# A nanobody against a DUF6841 domain

The surface this nanobody covers is made of one face of a helix and parts of several β-strands. It belongs to a DUF6841 domain-containing protein from an Acidobacteriota bacterium. All structures here are models, so every effect on binding is a prediction and not a measurement.

Target sequence: MNQTPLQTLLAYVHAFESLRADEVISFYELPCTFIRPDGVWIVQDEATALVLANHLIDHAKGQGYRKTEVCEIAMRTLAPELIELNGVFIRYGESQAELARFGFTYILHGNNNEWKIVVAVAHSAVTATTLLSPAAGE

Starting nanobody: EVQLVESGGGLVQPGGSLRLSCTASGMLYLFGSMGWYRQAPGNQRELAATISNGGRTNYADSVKGRFTISRDKNTVYLQMNSLKPEDTAVYYCHLGLNTLEIGNIDYWGQGTQVTVSS

Modelled complex:
Amino acid sequence: MNQTPLQTLLAYVHAFESLRADEVISFYELPCTFIRPDGVWIVQDEATALVLANHLIDHAKGQGYRKTEVCEIAMRTLAPELIELNGVFIRYGESQAELARFGFTYILHGNNNEWKIVVAVAHSAVTATTLLSPAAGE
Amino acid sequence: EVQLVESGGGLVQPGGSLRLSCTASGMLYLFGSMGWYRQAPGNQRELAATISNGGRTNYADSVKGRFTISRDKNTVYLQMNSLKPEDTAVYYCHLGLNTLEIGNIDYWGQGTQVTVSS
């Protein structure tokens, strides 16, 4: 069964909502690069990925995490096997409390009809900036 | 599990110096900022200094020029010079993961006492 990049992203979101570390890490191709405003790191192997995923999931459980809403999804095809997806994640807890709102930018690499995340950037939710500003239209 | 182990606290005269250190277990330090907060009796815990994964530092105004934070892998240091009685507090090591995906995750040490008195 072939999934599209968008279907893969949504399946990844479902896996995180299930709070199962083994399912979550299955969406990543290792080594995977994680990038944040405060740092860059590479997750080299499955054992390290499981440790990190378990810590994040345990924290989400402690916050009462329930679901993730995905908004403002955009895609760029960089090559037949290389896709960039970006958008906004909103994480909710019990009673629909908003726990987090952030932008994501993922590079997905295609192999044997599967898409896996190889670069995961988390950043502030942002509006695209046009570098060649039109003179009209406010 | 993440454990933060502080050392270097103690009693010192005004004008003296102390060097705090804190070692984080595990590998989460690779993904976060480390730093020091302090809490004097009757007060709220307040930031003293932080250093990001990339080496960017931030200091409370009350300690600028007297304290220097530095980091070597999983160990963070706080060099405290020109100490004043007002610096008397329990100093807590902090590891903060800015996960954006699920919010900030904070880990704390058990604290080390710094006492500045004549």

Numbering is sequential along each chain, with no antibody scheme applied. Substitutions are always in the binder, and each mutant is built on and compared with the incumbent, the best design so far. The starting nanobody cannot be placed on the target with confidence.

## CDR3 between helix and strands

The first mutant changes M to E at position 27, in CDR1, and L to W at position 100, in CDR3. Scoring it suggests better binding. A pose emerges in which W100 lies against target Y28, F34, L52, A53 and L56 and hydrogen bonds to Y28, while E27 finds no lasting partner. A large ring filling a hydrophobic site is the likelier explanation, though the substitutions are not separated. This mutant becomes the incumbent.

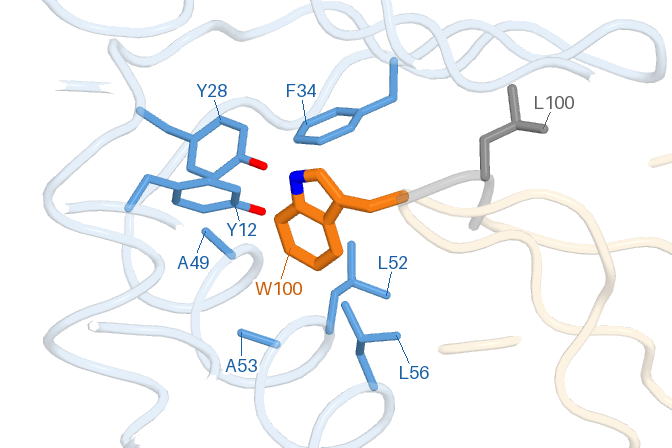
L to W at position 100 near target Y28, F34, L52 and L56, with the old binder laid onto the new pose, the old side chain gray, the new one orange and target residues blue. These views use one predicted model apiece and draw its polar contacts as dashes; some don't hold up in repeat predictions, and the text doesn't count them.

Next come F to N at position 31, N to E at 98 and G to D at 103. The complex is predicted to be about as tight as before, so the incumbent stays. N31 keeps target W41 but gives up T48 and L52, E98 brings its charge near target D38, and D103 loses a backbone hydrogen bond to target R36. Binder T99 picks up target L56, but binder L28 and W100 also lose interactions, so the contacts hardly explain the tie.

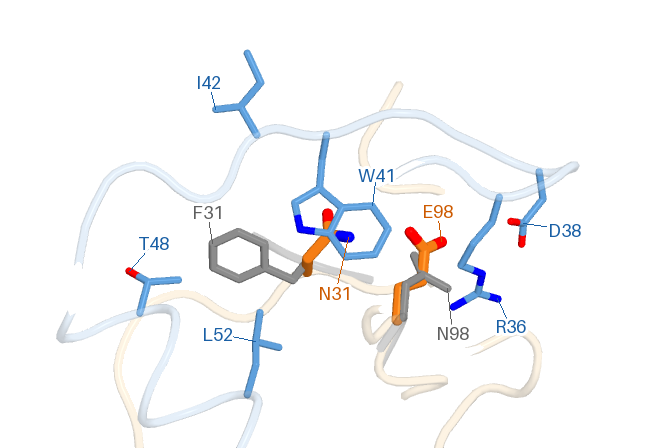
N to E at position 98 and F to N at 31, with target R36, D38, W41, T48 and L52.

With N to D at position 98 and W to L at 100, the interface is plausibly less stable. No reliable pose remains. N98 had rested on target R36 and W41, and an acid there was tolerated in the previous mutant, so suspicion falls more on the return to leucine, which may be too small for the tryptophan's site.

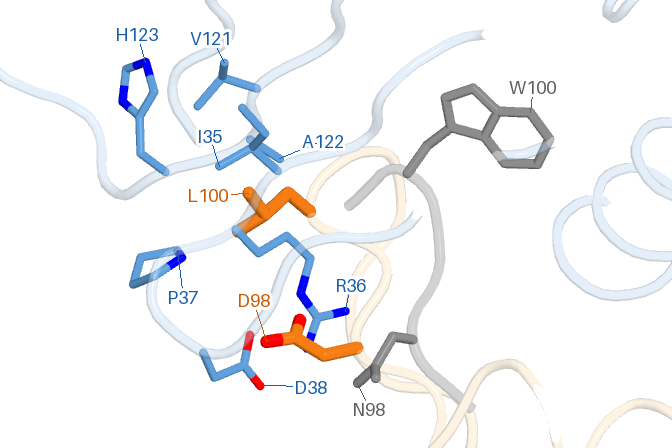
W to L at position 100 and N to D at 98, laid onto the incumbent's pose, with target R36, P37, D38 and A122.

Scoring T to D at position 99 with E to Y at 101 suggests poorer binding, and the placement becomes uncertain. T99 only grazes the target in the incumbent, but E101 forms a salt bridge with target R91 and lies against L56 and F102. Tyrosine cannot replace that charge pair, and the new aspartate may be unwelcome near target W41 and L56.

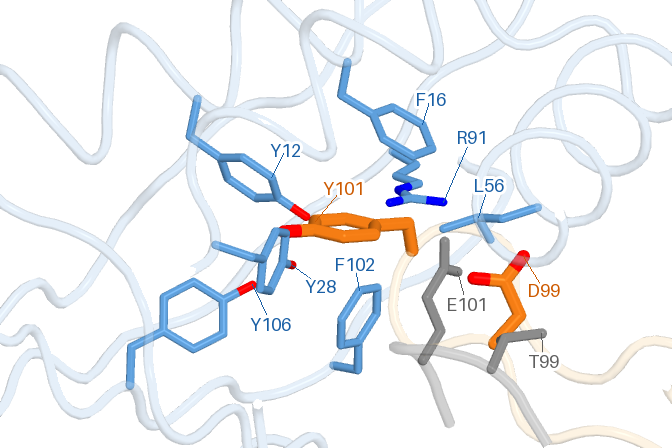
E to Y at position 101 and T to D at 99, laid onto the incumbent's pose, with target L56, R91 and F102.

## The face of the helix

With L to G at position 28 and L to P at 97, the complex is predicted to be much weaker. The model no longer settles on a pose. Both leucines had leaned on target H55, with binder L28 also covering V51 and L52. Glycine removes a side chain and proline constrains the backbone, so either could undo the fit along the helix.

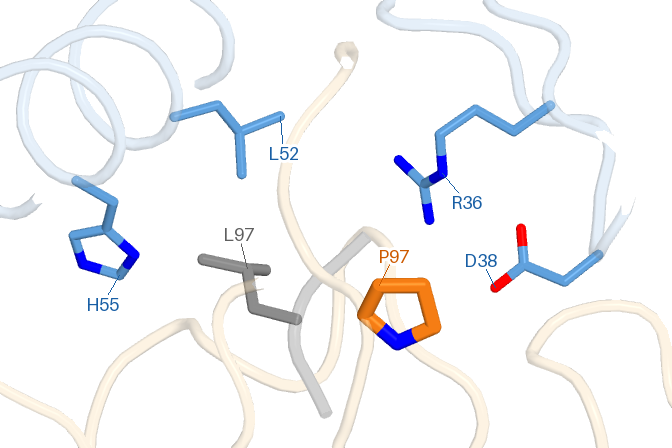
L to P at position 97, with target R36, D38, L52 and H55.

After F to Y at position 31 and I to D at 105, the interface is plausibly less stable. There is no dependable pose to inspect. F31 had sat against target W41, T48 and L52, and I105 against H59. Both substitutions put polar groups where hydrocarbon met the target, although the earlier asparagine shows that polarity at 31 can be tolerated.

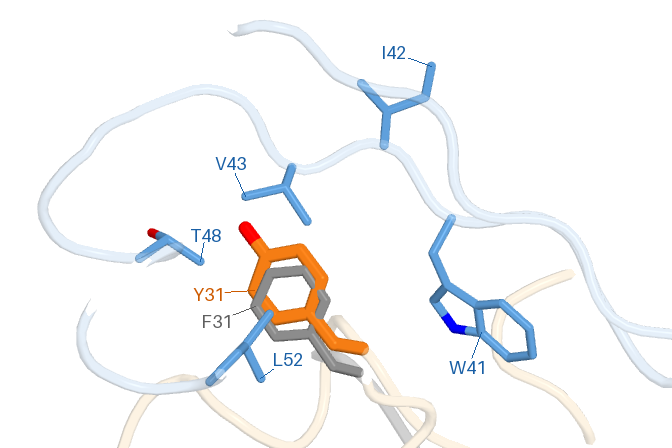
F to Y at position 31, with target W41, V43, T48 and L52.

Scoring N to S at position 104 with Y to F at 107 suggests essentially unchanged binding, and the incumbent is kept. S104 drops the hydrogen bond to target R36 and merely brushes H59. F107 trades a hydrogen bond to target H55 for packing on the same residue. Neither bond appears essential in this setting.

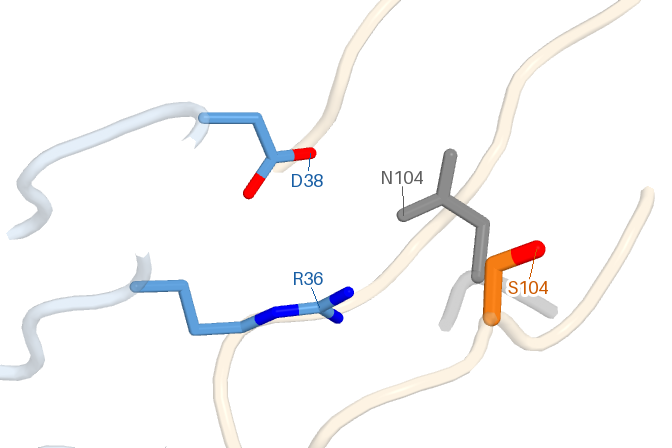
N to S at position 104, with target R36 and D38.

## The hydrophobic site beside F34 and its rim

The mutant with L to F at position 97 and W to L at 100 is expected to bind less tightly than the incumbent. Its position on the target is unresolved. Phenylalanine may crowd the spot where L97 met target H55, but every design so far with leucine at 100 has lacked a convincing pose, which again points to the missing ring.

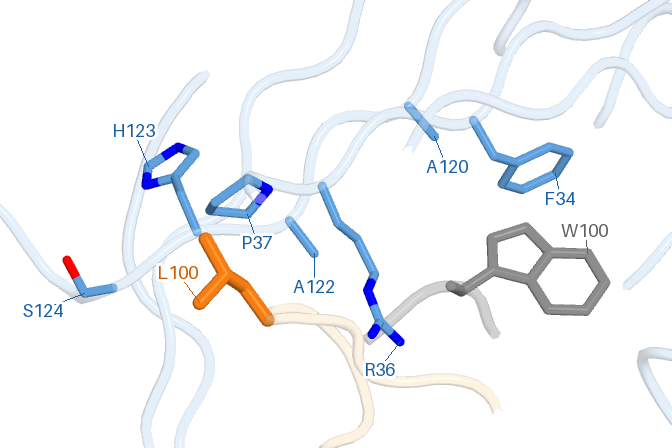
W to L at position 100, laid onto the incumbent's pose, with target F34, R36, P37 and A122.

With E to M at position 27, N to K at 58 and W to F at 100, the interface is plausibly more stable. The restored M27 reaches target T48 and V51, which the glutamate did not, and K58 in CDR2 stays clear of the target. F100 gives up target Y28 but keeps F34, L52, A53 and L56, while binder T99 gains L56. The credit cannot be divided, but tryptophan's hydrogen bond seems dispensable. All three substitutions pass into the new incumbent.

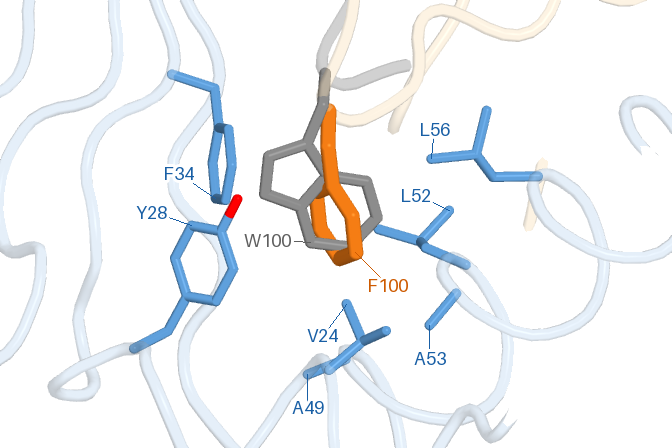
W to F at position 100, with target Y28, F34, L52, A53 and L56.

Scoring L to V at position 97 with N to R at 104 suggests poorer binding. The shorter valine falls away from target H55. R104 loses the hydrogen bond to target R36 and only skims it and D38. Since serine gave up that bond without evident cost, arginine's bulk or charge, or the valine, seems more likely responsible. Binder F100 gains target I25, but M27 slips off T48.

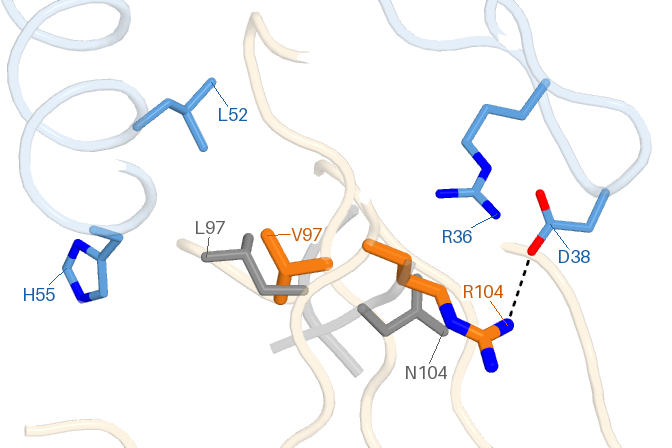
N to R at position 104 and L to V at 97, with target R36, D38, L52 and H55.

With L to R at position 28 and F to Y at 100, the complex is predicted to be far less tight. No trustworthy pose survives. Arginine puts a charge where leucine lay on target H55, and tyrosine adds a hydroxyl to a ring surrounded by target F34, L52, A53 and L56. Either could be costly without a suitable polar partner.

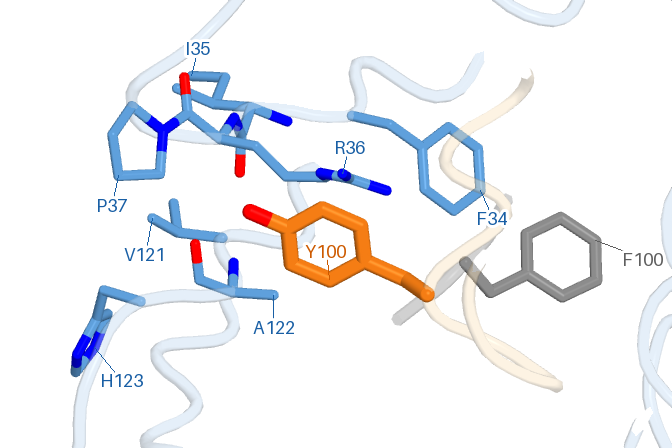
F to Y at position 100, laid onto the incumbent's pose, with target F34, R36, P37 and A122.

After E to R at position 101 and I to L at 105, the interface is plausibly much less stable. The binder cannot be reliably placed. Reversing the charge would turn the salt bridge with target R91 into a repulsion. That seems the larger disturbance, though leucine may also fit target L56 and H59 less well than isoleucine.

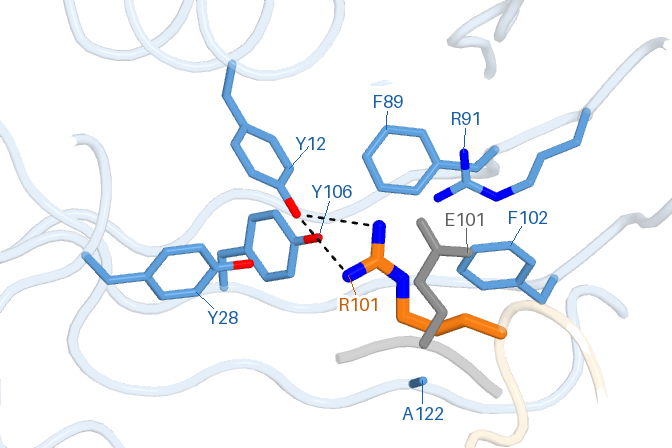
E to R at position 101, with target F89, R91 and F102.

## Around target W41

Scoring F to L at position 31, N to Q at 98 and Y to V at 107 together suggests much poorer binding. The pose becomes indeterminate. F31 had spanned target W41, V43, T48 and L52, N98 had hydrogen bonded to R36, and Y107 to H55. Positions 31 and 98 have accepted other residues, so the harm may be cumulative or come from losing the ring at 107.

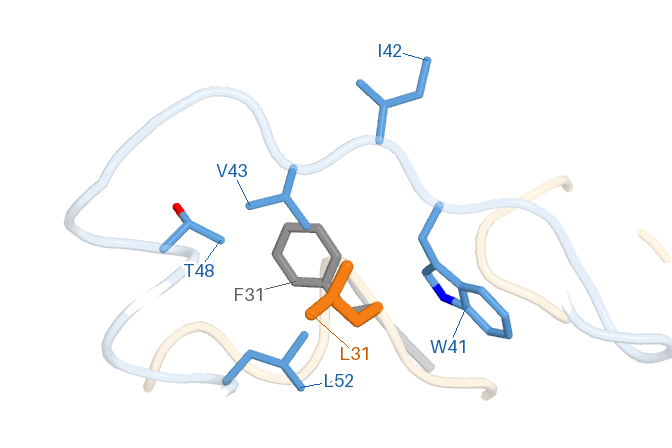
F to L at position 31, with target W41, V43, T48 and L52.

The mutant with L to A at position 28, F to Y at 31 and G to V at 103 is expected to bind less tightly. A28 scarcely reaches target H55, Y31 keeps T48 and L52 but leaves W41 and V43, and V103 loses the backbone hydrogen bond to R36. Binder M27 also lets go of target T48 and V51, so a general loosening of CDR1 is a reasonable reading.

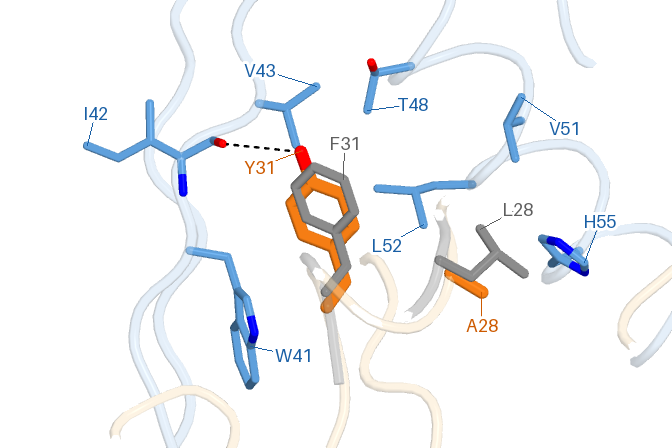
F to Y at position 31 and L to A at 28, with target W41, V43, T48, L52 and H55.

With G to A at position 32 and N to P at 98, the interface is plausibly much more stable. A32 makes no persistent contact, and P98 gives up target R36 while staying on W41. Binder F100 now reaches W41 as well. So modest a change in contacts does not account for so large a gain. Both substitutions restrict the backbone and may hold the loops in a shape suited to binding. The pair is carried forward in the new incumbent.

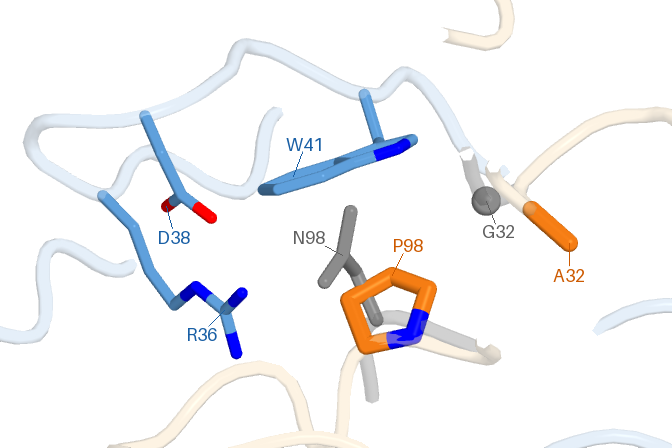
N to P at position 98 and G to A at 32, with target R36, D38 and W41.

Scoring F to W at position 31, N to W at 104 and Y to H at 107 suggests far poorer binding. The pose shifts. W31 keeps a backbone hydrogen bond to target W41 but no longer packs on it or V43. W104 lies across target R36, A122 and H123, and H107 still bonds to H55. Binder F100 gains backbone hydrogen bonds but leaves W41, and M27 leaves the helix. The added bulk probably displaces the loops.

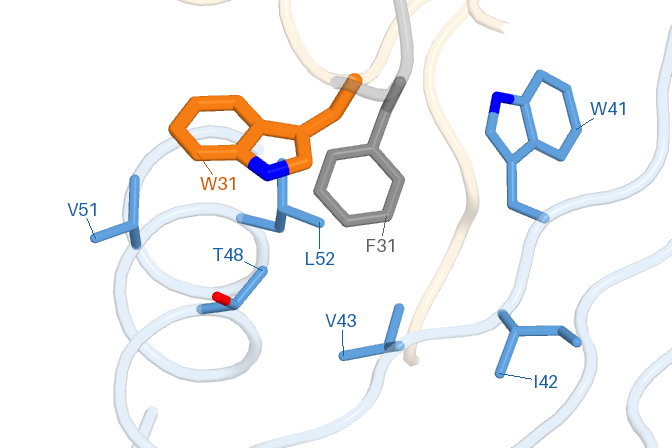
F to W at position 31, with target W41, V43, T48, V51 and L52.

## CDR3 along the strands

With L to S at position 97, F to K at 100 and N to F at 104, the complex is predicted to be much weaker. In a rearranged pose, S97 hydrogen bonds to target R36 and D38, and the backbone of F104 to H55. K100 holds none of the ring's hydrophobic contacts, and binder E101 loses its salt bridge. The new polar contacts seem a poor exchange for those interactions.

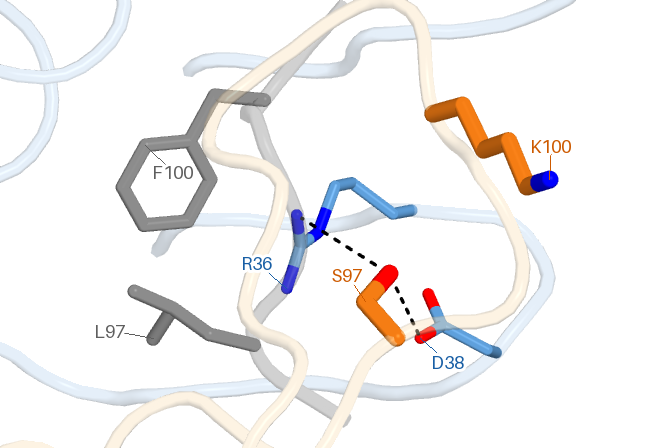
F to K at position 100 and L to S at 97, with the old binder laid onto the new pose and target R36 and D38 shown.

After F to I at position 31, E to Y at 101 and I to F at 105, the interface is plausibly far less stable. The binder moves, with I31 retaining only target V43 and T48, Y101 lying on R91 without a salt bridge, and F105 covering L56 and H59. Backbone hydrogen bonds appear elsewhere, but binder F100 loses target W41. As before, tyrosine seems an inadequate stand-in for the acid.

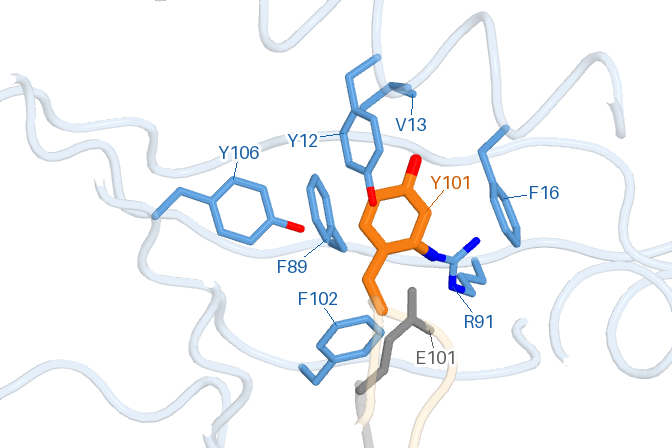
E to Y at position 101, with target F89, R91 and F102.

## What this target wants from a binder

The best design differs from the start by G to A at position 32, N to K at 58, N to P at 98 and L to F at 100. It is predicted to bind far better, with moderate confidence in the modelled interface.

Its sequence: EVQLVESGGGLVQPGGSLRLSCTASGMLYLFASMGWYRQAPGNQRELAATISNGGRTKYADSVKGRFTISRDKNTVYLQMNSLKPEDTAVYYCHLGLPTFEIGNIDYWGQGTQVTVSS

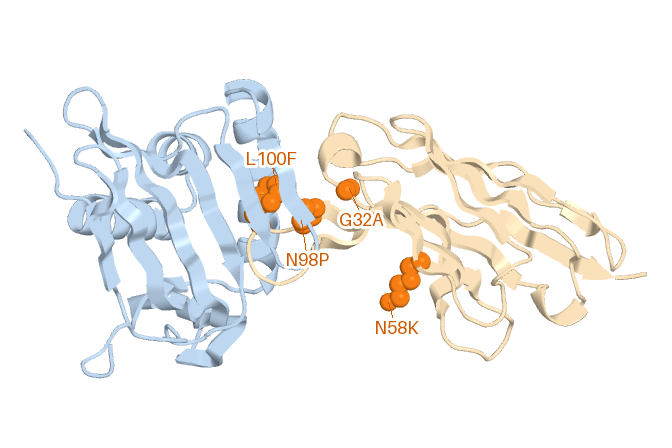
The whole final complex, with the target pale blue, the binder pale orange and side chains that differ from the start as orange spheres.

The predictions favor an aromatic ring at binder position 100, with phenylalanine against target F34, W41, V43 and L52 in the best design, and glutamate at 101 to pair with target R91. Beside them, binder I102 rests on target F102 and H123. They also favor alanine at 32 together with proline at 98, perhaps for loop shape.

Along the target helix, the preferred binder side chains are hydrophobic: M27 on T48 and V51, L28 and L97 on H55, T99's small side chain on L56, and I105 on H59. Binder F31 links the helix to target W41, although asparagine was tolerated there in one combination. The side-chain hydrogen bonds from binder 104 and 107 look less important.

The predictions disfavor leucine, tyrosine or lysine at 100, losing or reversing the charge at 101, replacing the leucines at 28 and 97, and bulky residues at 104. Each of these was tested alongside other substitutions, so the recurring patterns deserve more weight than any single mutant.